# Side-chain replacements in a minibinder against a Bradyrhizobium SRPBCC protein

The target is an SRPBCC family protein from Bradyrhizobium, or possibly one domain of it. Its site combines aromatic and aliphatic side chains from strands and helices with bordering loops and several charged residues.

Target sequence: MADQSIVHDTFVIERTYPKVAAKVFAAFSETSRKRRWFAESPDHDVEHYSMDFEVGGQESALYRFKKGTPFASIALAYDGRFLDIVADHRIVTASTMTLGDRRISASLVTAELRPKNSRTLLVLTHQAVFFEGADGPKLREAGWRALLDRLEPVV

Starting 63-residue minibinder: MRSPRELRLLREIAEAVKRSGDISKESVKRIAREKGMDPSNPRNFMDLMQAVAEVSGIELIFF

The predicted pose of the binder on its target:
């Protein structure tokens, strides 16, 4: 067997948004809003995005890196399933990420919303195993920080 | 963990790719092989993608 080191990691990101918890939650629960901050990127073309926002429901996405990059034609596939949803408070998602034909990770993501007067503290906990050839925890955290920056104009 | 020598090689390959004016996957693989980094190794290929993106001002987002 070739050396196939896998990596386990957990990171936590905190962000405060200038809206009440119900408004921040709507950015996760409404498919059109979630697509805007979670799936769309200047460096990707979104070929598919769907979300069945209920416990046991699926969230599915297929992206391709844009032309003019070394990664053109490489597909990135996300397949998620909601494990727990508490309105305005908590969302727990289990997911896999596939790059081309290789599964690169499996993860559990917990988004927790804590109201702070007219603002909301989001606490995002990402727990994962990263397989051979994966982006790894450092790049994954940077990716999630970028996504959470894009969440702000959507709330 | 990458050694300092390996990190320098990644940077050297990424800069050569950028100077070539062709940052395609095929160009990255060709130049990596020429400089002694096997692009068929998945870890090498991911690191090459990141290095080329960095020198080219491209943000790669994984989630």
């Amino acid at each position: 067997m070739a050396d196939q080191s896998i990596v386990h990691d957990t990171f936590v990101i905190e962000r405060t948004y200038p809206k009440v918890a119900a408004k921040v939650f709507a950015a996760f629960s409404e498919t059109s809003r979630k697509r805007r901050w979670f799936a769309e990127s200047p460096d990707h073309d979104v070929e598919h995005y769907s979300m069945d926002f209920e416990v046991g429901g699926q969230e599915s996405a297929l992206y391709r890196f844009k032309k003019g990059t070394p990664f053109a034609s490489i597909a990135l596939a996300y397949d998620g399933r909601f494990l727990d949803i508490v309105a305005d408070h908590r969302i727990v998602t289990a997911s896999t990420m596939t790059l081309g034909d290789r599964r690169i990770s499996a993860s559990l993501v917990t988004a927790e919303l804590r109201p702070k007067n007219s603002r909301t503290l989001l606490v995002l906990t990402h727990q994962a195993v990263f397989f051979e050839g994966a982006d790894g925890p450092k790049l994954r955290e940077a990716g999630w920080r970028a996504l959470l920056d894009r969440l702000e104009p959507v709330v | 963990m990458r050694s300092p020598r390996e990190l320098r090689l990644l940077r050297e390959i990424a800069e050569a790719v950028k100077r070539s004016g062709d940052i395609s996957k095929e160009s990255v693989k060709r130049i990596a092989r020429e400089k002694g980094m096997d692009p068929s190794n998945p870890r090498n290929f991911m690191d090459l993608m990141q290095a080329v993106a960095e020198v080219s001002g491209i943000e790669l987002i994984f989630f």

All structures and outcomes are computed rather than measured, with each effect inferred from a prediction of the interface. Every candidate is built from the current lead and compared with it.

## 1. Val17Ala

Val17Ala ranks higher than the starting design and becomes the current lead. This position in the binder's first helix has no steady target contact with either side chain, so contacts do not explain the gain.

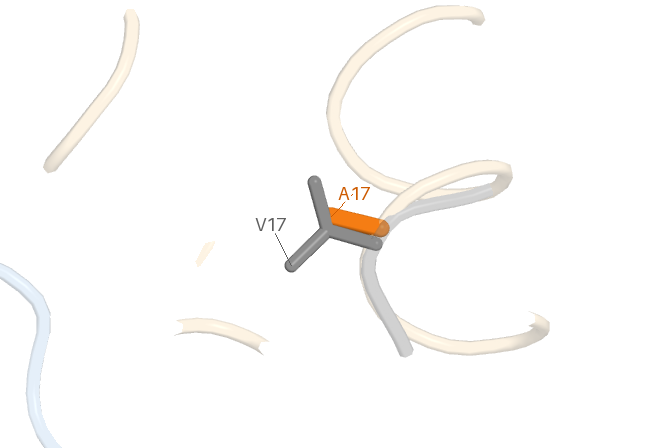
Val17Ala has no target residue near enough to draw; in close-ups, old side chains are gray, new ones orange and target residues blue. Here and below, any dashes link polar atoms that lie close in one sampled model; the text goes by what most predictions agree on, which may be fewer bonds.

## 2. Pro42Asn

Pro42Asn is predicted to bind more weakly and is dropped. In the binder's third helix, proline rests against target Arg102 and Glu132. Asparagine hydrogen-bonds to Arg102 but loses Glu132. An exposed hydrogen bond competes with water and may not repay the lost packing and rigidity.

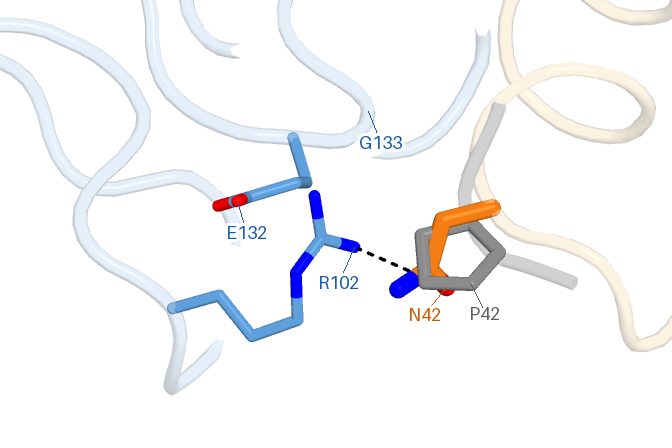
Pro42Asn with target Arg102, Glu132 and Gly133.

## 3. Pro42Ile/Glu59Gln/Leu60Ile

Pro42Ile/Glu59Gln/Leu60Ile ranks level with the current lead, which is retained. Binder Ile42 adds target Gly133 to proline's contacts. In the binder's terminal loop, Gln59 removes a negative charge near target Asp43, while Ile60 preserves packing against target Phe65 and Phe71. The pose also shifts, and individual effects cannot be separated.

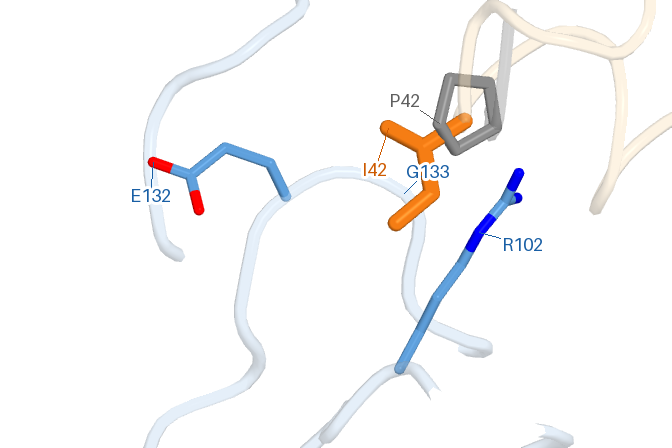
Pro42Ile with target Arg102, Glu132 and Gly133.

## 4. Lys25Arg/Glu59Lys/Leu60Ile

Lys25Arg/Glu59Lys/Leu60Ile leaves predicted binding essentially unchanged and is not kept. In the binder's second helix, Arg25 trades a hydrogen bond with target Ser73 for one to the Ala72 backbone and packing on Ile74. Binder Ile60 adds target Thr69, but Lys59 only grazes target Asp43, so the charge reversal yields no salt bridge.

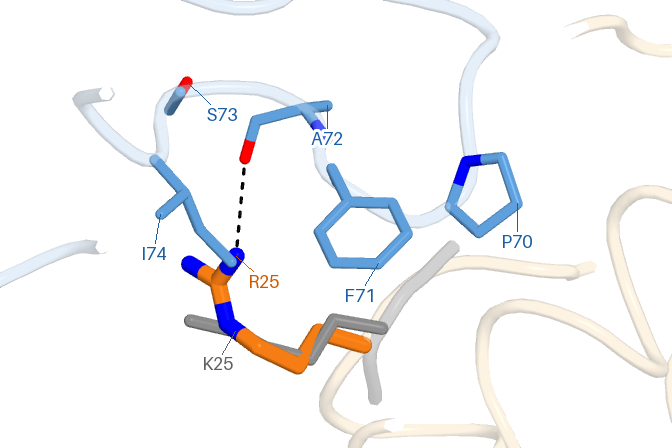
Lys25Arg beside target residues Pro70 through Ile74.

## 5. Met46Ile/Glu59Phe/Ile61Val

Met46Ile/Glu59Phe/Ile61Val ranks lower and is set aside. Binder Ile46, in the third helix, retains methionine's contacts with target Gly133, Ala134 and Asp135. Binder Phe59 leaves target Asp43 to lie against Ala142 and Ala146. Binder Val61 exchanges target Gly143 for Leu147 and a backbone hydrogen bond to target Tyr63. These contacts reveal no clear cause of the decline.

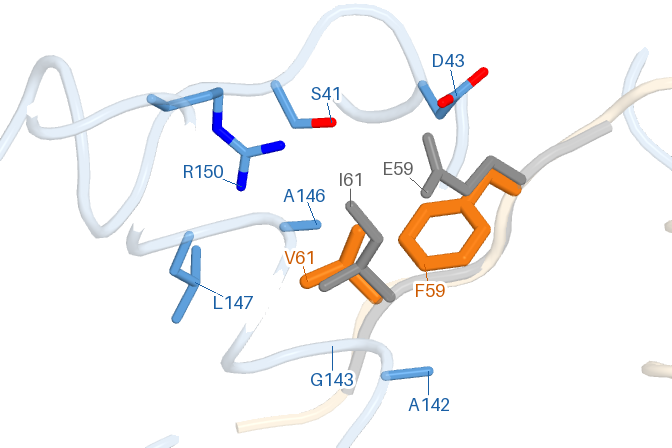
Ile61Val and Glu59Phe near target Asp43, Ala142, Gly143, Ala146 and Leu147.

## 6. Phe63Asn

Phe63Asn is predicted to boost binding and joins Ala17 in the current lead. The binder's terminal phenylalanine packs against target Phe38, Tyr63, Trp144 and Leu147. Asparagine gives up Leu147 but keeps the aromatic neighbors and the backbone hydrogen bond to Trp144. It adds hydrogen bonds to target Tyr63 and the Phe38 backbone, suggesting that a small amide satisfies polar groups in this pocket that a phenyl ring cannot.

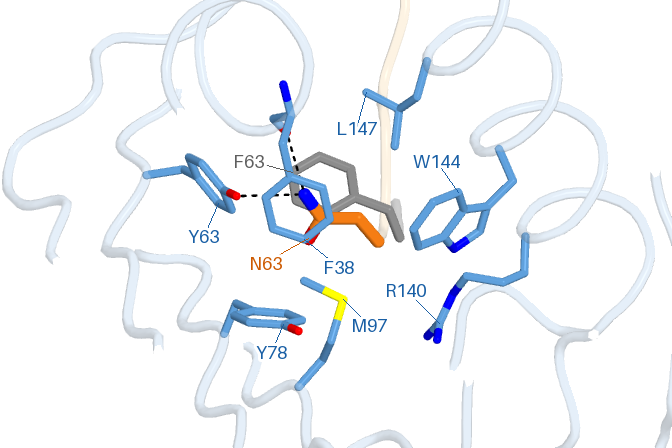
Phe63Asn among target Phe38, Tyr63, Trp144 and Leu147.

## 7. Phe62Asp

Phe62Asp ranks far lower and is discarded. Binder Phe62, in the terminal loop, sits against target Leu76, Ile104, Asp135 and Arg140. With aspartate, no reliable binding arrangement emerges. Removing the ring and placing a charge beside aliphatic residues and target Asp135 plausibly costs the binder an anchor.

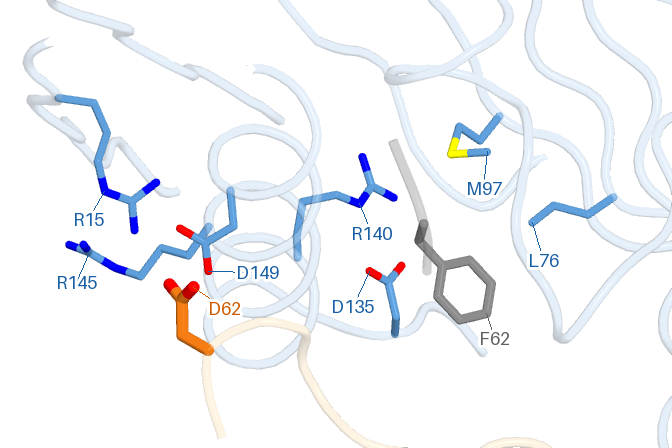
Phe62Asp laid onto the earlier design's pose, near target Leu76, Asp135 and Arg140.

## 8. Asn41Gln/Arg43Glu/Glu59Pro

Predicted binding is weaker with Asn41Gln/Arg43Glu/Glu59Pro, so the current lead stands. Binder loop position 41 remains without steady contact. Binder Arg43 skims target Gly133, whereas Glu43 touches target Gln4 and brings a like charge close to Glu132. Binder Pro59, which has no backbone NH, loses the backbone hydrogen bond to target Asp43. Either the repulsion or the lost bond could contribute.

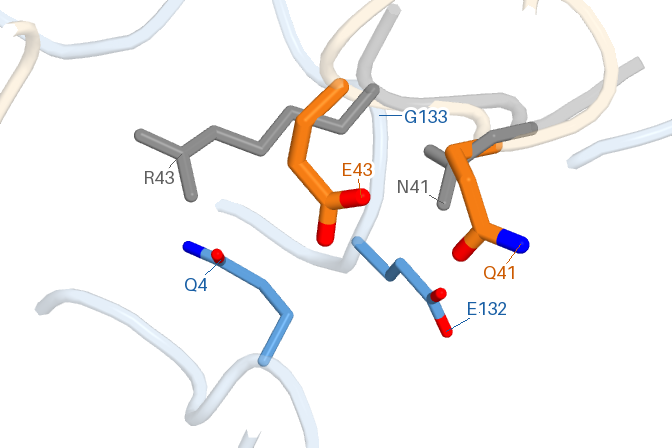
Arg43Glu and Asn41Gln with target Gln4, Glu132 and Gly133.

## 9. Met46Asp

Met46Asp is predicted to diminish binding sharply and is not adopted. Methionine lies along the target loop from Gly133 to Asp135. Aspartate instead touches target Gly136 and hydrogen-bonds to the Lys138 backbone in a shifted pose. Binder Phe45 loses target Ile74, and binder Gln50 loses target Leu139. A short carboxylate probably suits this stretch poorly because it offers little nonpolar surface and repels target Asp135.

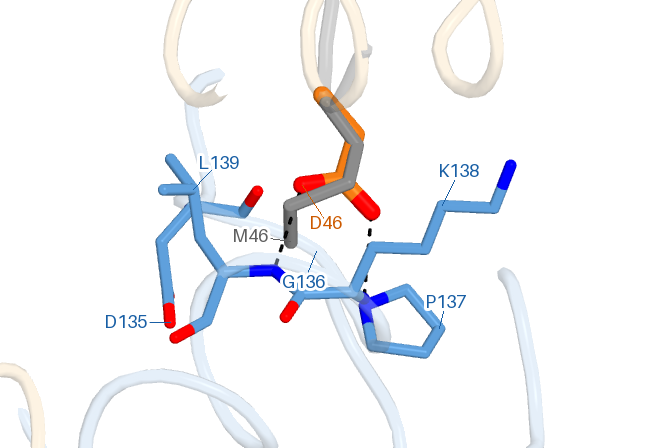
Met46Asp beside target Asp135 through Leu139, with the old binder laid onto the new pose.

## 10. Phe62Ser

Phe62Ser ranks far below the current lead and is dropped. The ring's packing against target Leu76, Ile104, Asp135 and Arg140 again gives way to an uncertain pose. Because serine is neutral, charge alone cannot account for both results at this position; loss of hydrophobic bulk is the likelier shared cause.

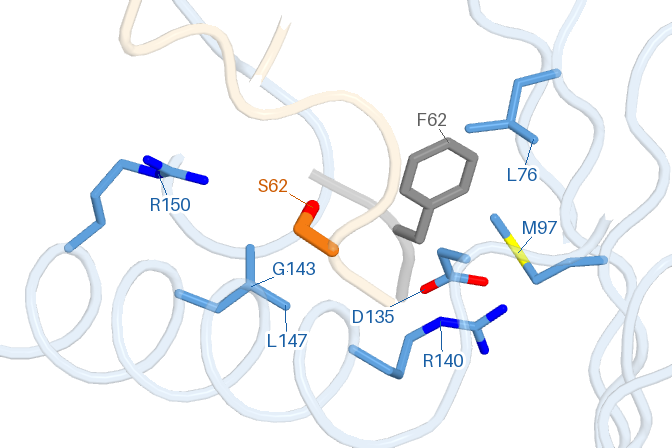
Phe62Ser near target Leu76, Met97, Asp135 and Arg140.

## 11. Met46Asn/Ile61Glu/Asn63Ile

Met46Asn/Ile61Glu/Asn63Ile is predicted to bind much more weakly and is not kept. The complex cannot be placed with confidence, so new contacts are unknown. The binder loses the methionine along target Gly133 to Asp135, the isoleucine against target Gly143 and Leu147, and its terminal hydrogen-bonding amide. Any of these losses could matter.

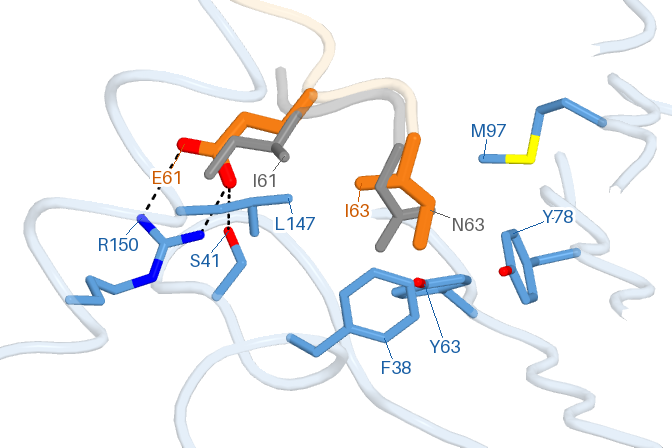
Asn63Ile and Ile61Glu near target Phe38, Tyr63, Leu147 and Arg150.

## 12. Asn63Tyr

Asn63Tyr ranks lower, and asparagine stays. The larger ring adds packing against target Tyr78 and Leu147 but loses the hydrogen bonds to target Phe38, Tyr63 and Trp144. As with phenylalanine, aromatic bulk appears less valuable here than well-placed polar contacts.

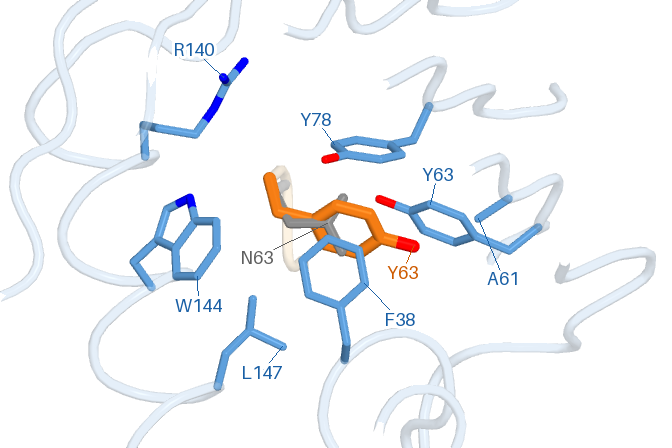
Asn63Tyr among target Phe38, Tyr63, Tyr78, Trp144 and Leu147.

## 13. Glu15Arg/Ile61Val/Asn63Pro

Glu15Arg/Ile61Val/Asn63Pro is predicted to diminish binding and is set aside. Position 15 in the binder's first helix makes no steady contact either way, and binder Val61 keeps target Gly143 and Leu147. Binder Pro63 packs against target Phe38 and Met97, replacing asparagine's hydrogen bonds with a backbone bond to Arg140. That exchange is a plausible cause, though it is not isolated.

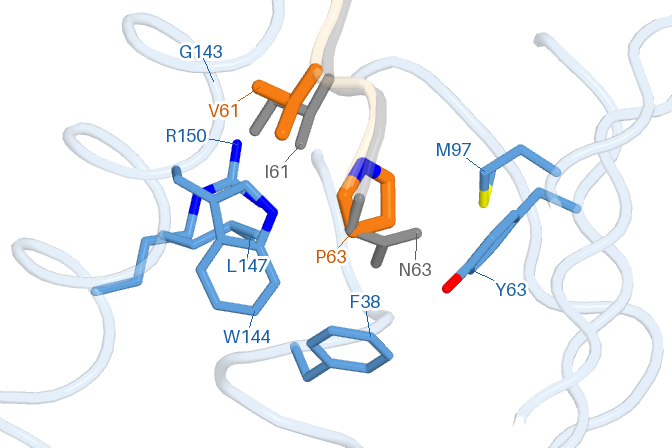
Asn63Pro and Ile61Val with target Phe38, Met97, Gly143 and Leu147.

## 14. Met49Trp

With Met49Trp, the candidate ranks lower and is not carried forward. Methionine, in the binder's third helix, packs against target Phe71. Tryptophan also reaches target Thr69 and Pro70, but binder Phe45 loses target Ile74. The rigid indole may disturb neighboring packing that a flexible chain accommodates.

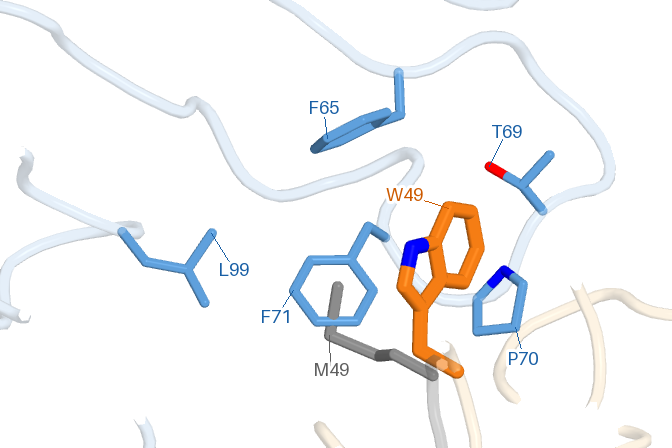
Met49Trp beside target Phe65, Thr69, Pro70, Phe71 and Leu99.

## 15. Lys25Phe

Lys25Phe is predicted to bind more tightly and becomes the current lead. Lysine touches target Pro70 and hydrogen-bonds to Ser73. Phenylalanine instead packs against target Phe71 and Ile74, while its backbone hydrogen-bonds to that of Pro70. Binder Phe45 also gains target Leu99. The ring probably extends a hydrophobic cluster along this target loop, outweighing the lost bond to Ser73.

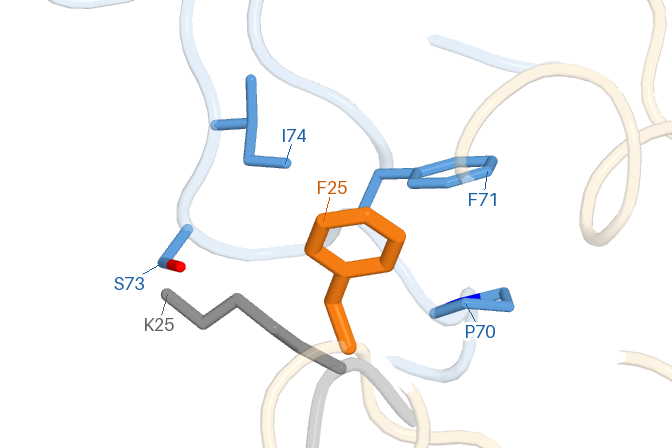
Lys25Phe with target Pro70, Phe71, Ser73 and Ile74.

## 16. Phe45Trp/Gln50Met/Glu59Met

Phe45Trp/Gln50Met/Glu59Met ranks much lower and is discarded. In the third helix, binder Trp45 retains target Ile74 and Leu99, and Met50 retains target Leu139. Binder Met59 keeps the backbone bond to target Asp43 and touches Ala146, but forfeits the salt bridge to Arg150 that glutamate makes in the current lead. That loss or crowding by tryptophan could contribute. However, earlier candidates lacking Glu59 rank level with their lead, so the bridge is not shown to be essential.

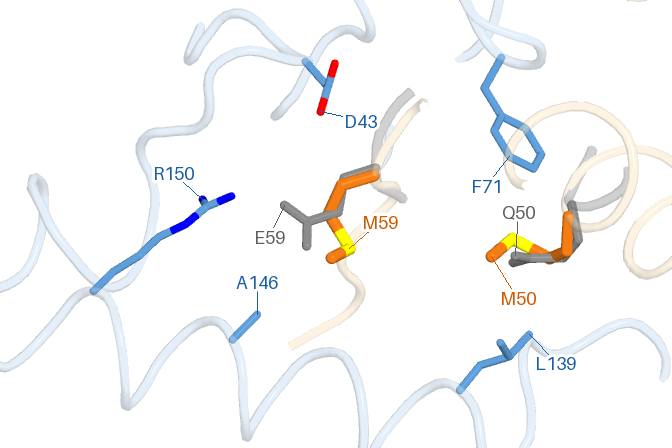
Glu59Met and Gln50Met with target Asp43, Leu139, Ala146 and Arg150.

## 17. Ile23Leu/Lys35Tyr/Gln50Ile

Ile23Leu/Lys35Tyr/Gln50Ile ranks higher, and all three replacements enter the current lead. Binder loop residue 23 still rests on target Pro70, and position 35 in the second helix remains without steady contact. Binder Ile50 offers target Leu139 a more hydrophobic partner than glutamine, and binder Phe62 now reaches Leu139 too. Better packing there is plausible, but no single replacement can be credited.

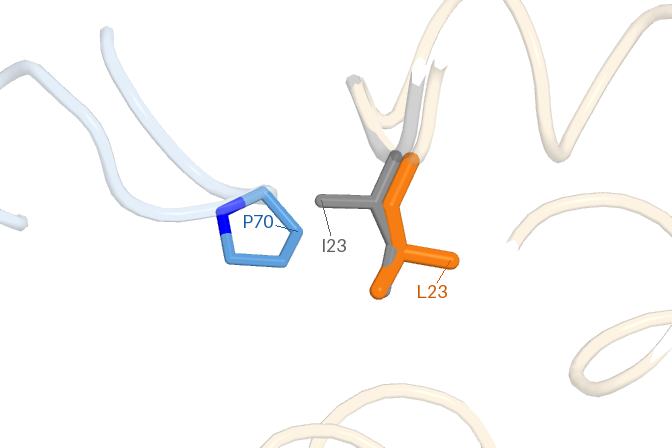
Ile23Leu beside target Pro70.

## 18. Phe62Tyr

Phe62Tyr is predicted to bind more weakly, so phenylalanine remains. Tyrosine keeps target Leu76, Ile104, Asp135 and Arg140 but loses Leu139. The decline is milder than with aspartate or serine, suggesting that the ring preserves the anchor while its hydroxyl fits the pocket poorly.

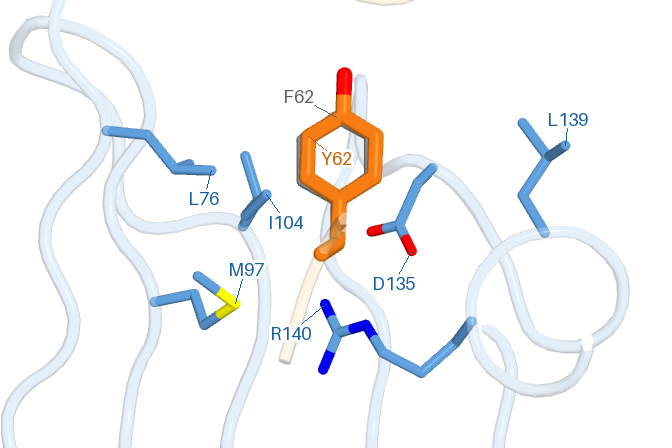
Phe62Tyr among target Leu76, Ile104, Asp135, Leu139 and Arg140.

## 19. Met49Phe

Met49Phe ranks far lower and is not adopted. In the current lead, methionine reaches target Phe65, Phe71, Ile74 and Leu99. Phenylalanine loses Ile74. Despite some new packing elsewhere, binder Phe25 loses its backbone bond to target Pro70, Ile58 loses Pro70, and Leu60 loses target Phe71. Like tryptophan, this ring seems to unsettle the surrounding cluster.

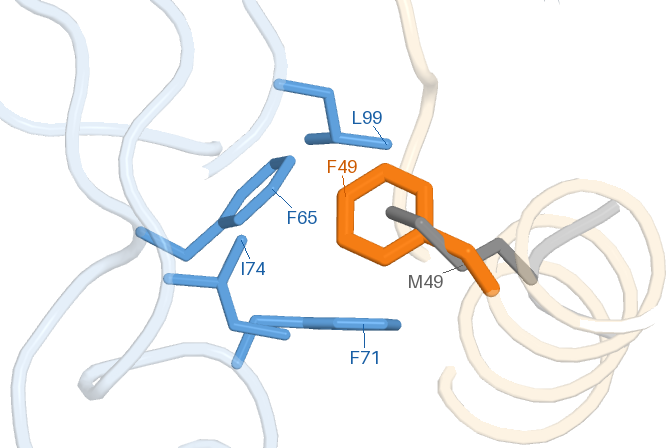
Met49Phe with target Phe65, Phe71, Ile74 and Leu99.

## Final design and interface preferences

The best design is candidate 17, carrying Val17Ala/Ile23Leu/Lys25Phe/Lys35Tyr/Gln50Ile/Phe63Asn. It ranks far higher than the start, and its interface is predicted with confidence.

Final sequence: MRSPRELRLLREIAEAAKRSGDLSFESVKRIAREYGMDPSNPRNFMDLMIAVAEVSGIELIFN

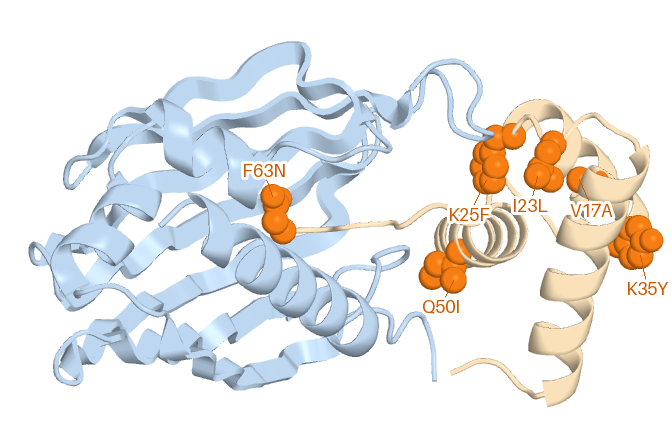
The final complex, with the target in pale blue, the binder in pale orange and side chains that differ from the start as orange spheres.

The predictions favor a binder whose terminal loop pairs a hydrophobic anchor with a small polar neighbor. Position 62 does best as phenylalanine against target Leu76, Ile104 and Leu139. Position 63 does best as asparagine, hydrogen-bonding to target Phe38, Tyr63 and Trp144.

Around target Pro70, Phe71 and Ile74, they favor an aromatic ring at binder position 25 and flexible methionine at 49, with Phe45 and Leu60 completing the cluster. They also favor binder Met46 along target Gly133 to Asp135, and Pro42 over asparagine beside target Arg102 and Glu132. Binder Ile50 against target Leu139, Ile61 against Leu147 and Glu59 paired with Arg150 belong to the best interface, although their separate contributions are unresolved.

The replacements to avoid, by these predictions, are small polar residues or an added ring hydroxyl at binder position 62, aromatic rings at 49 or 63, and aspartate at 46.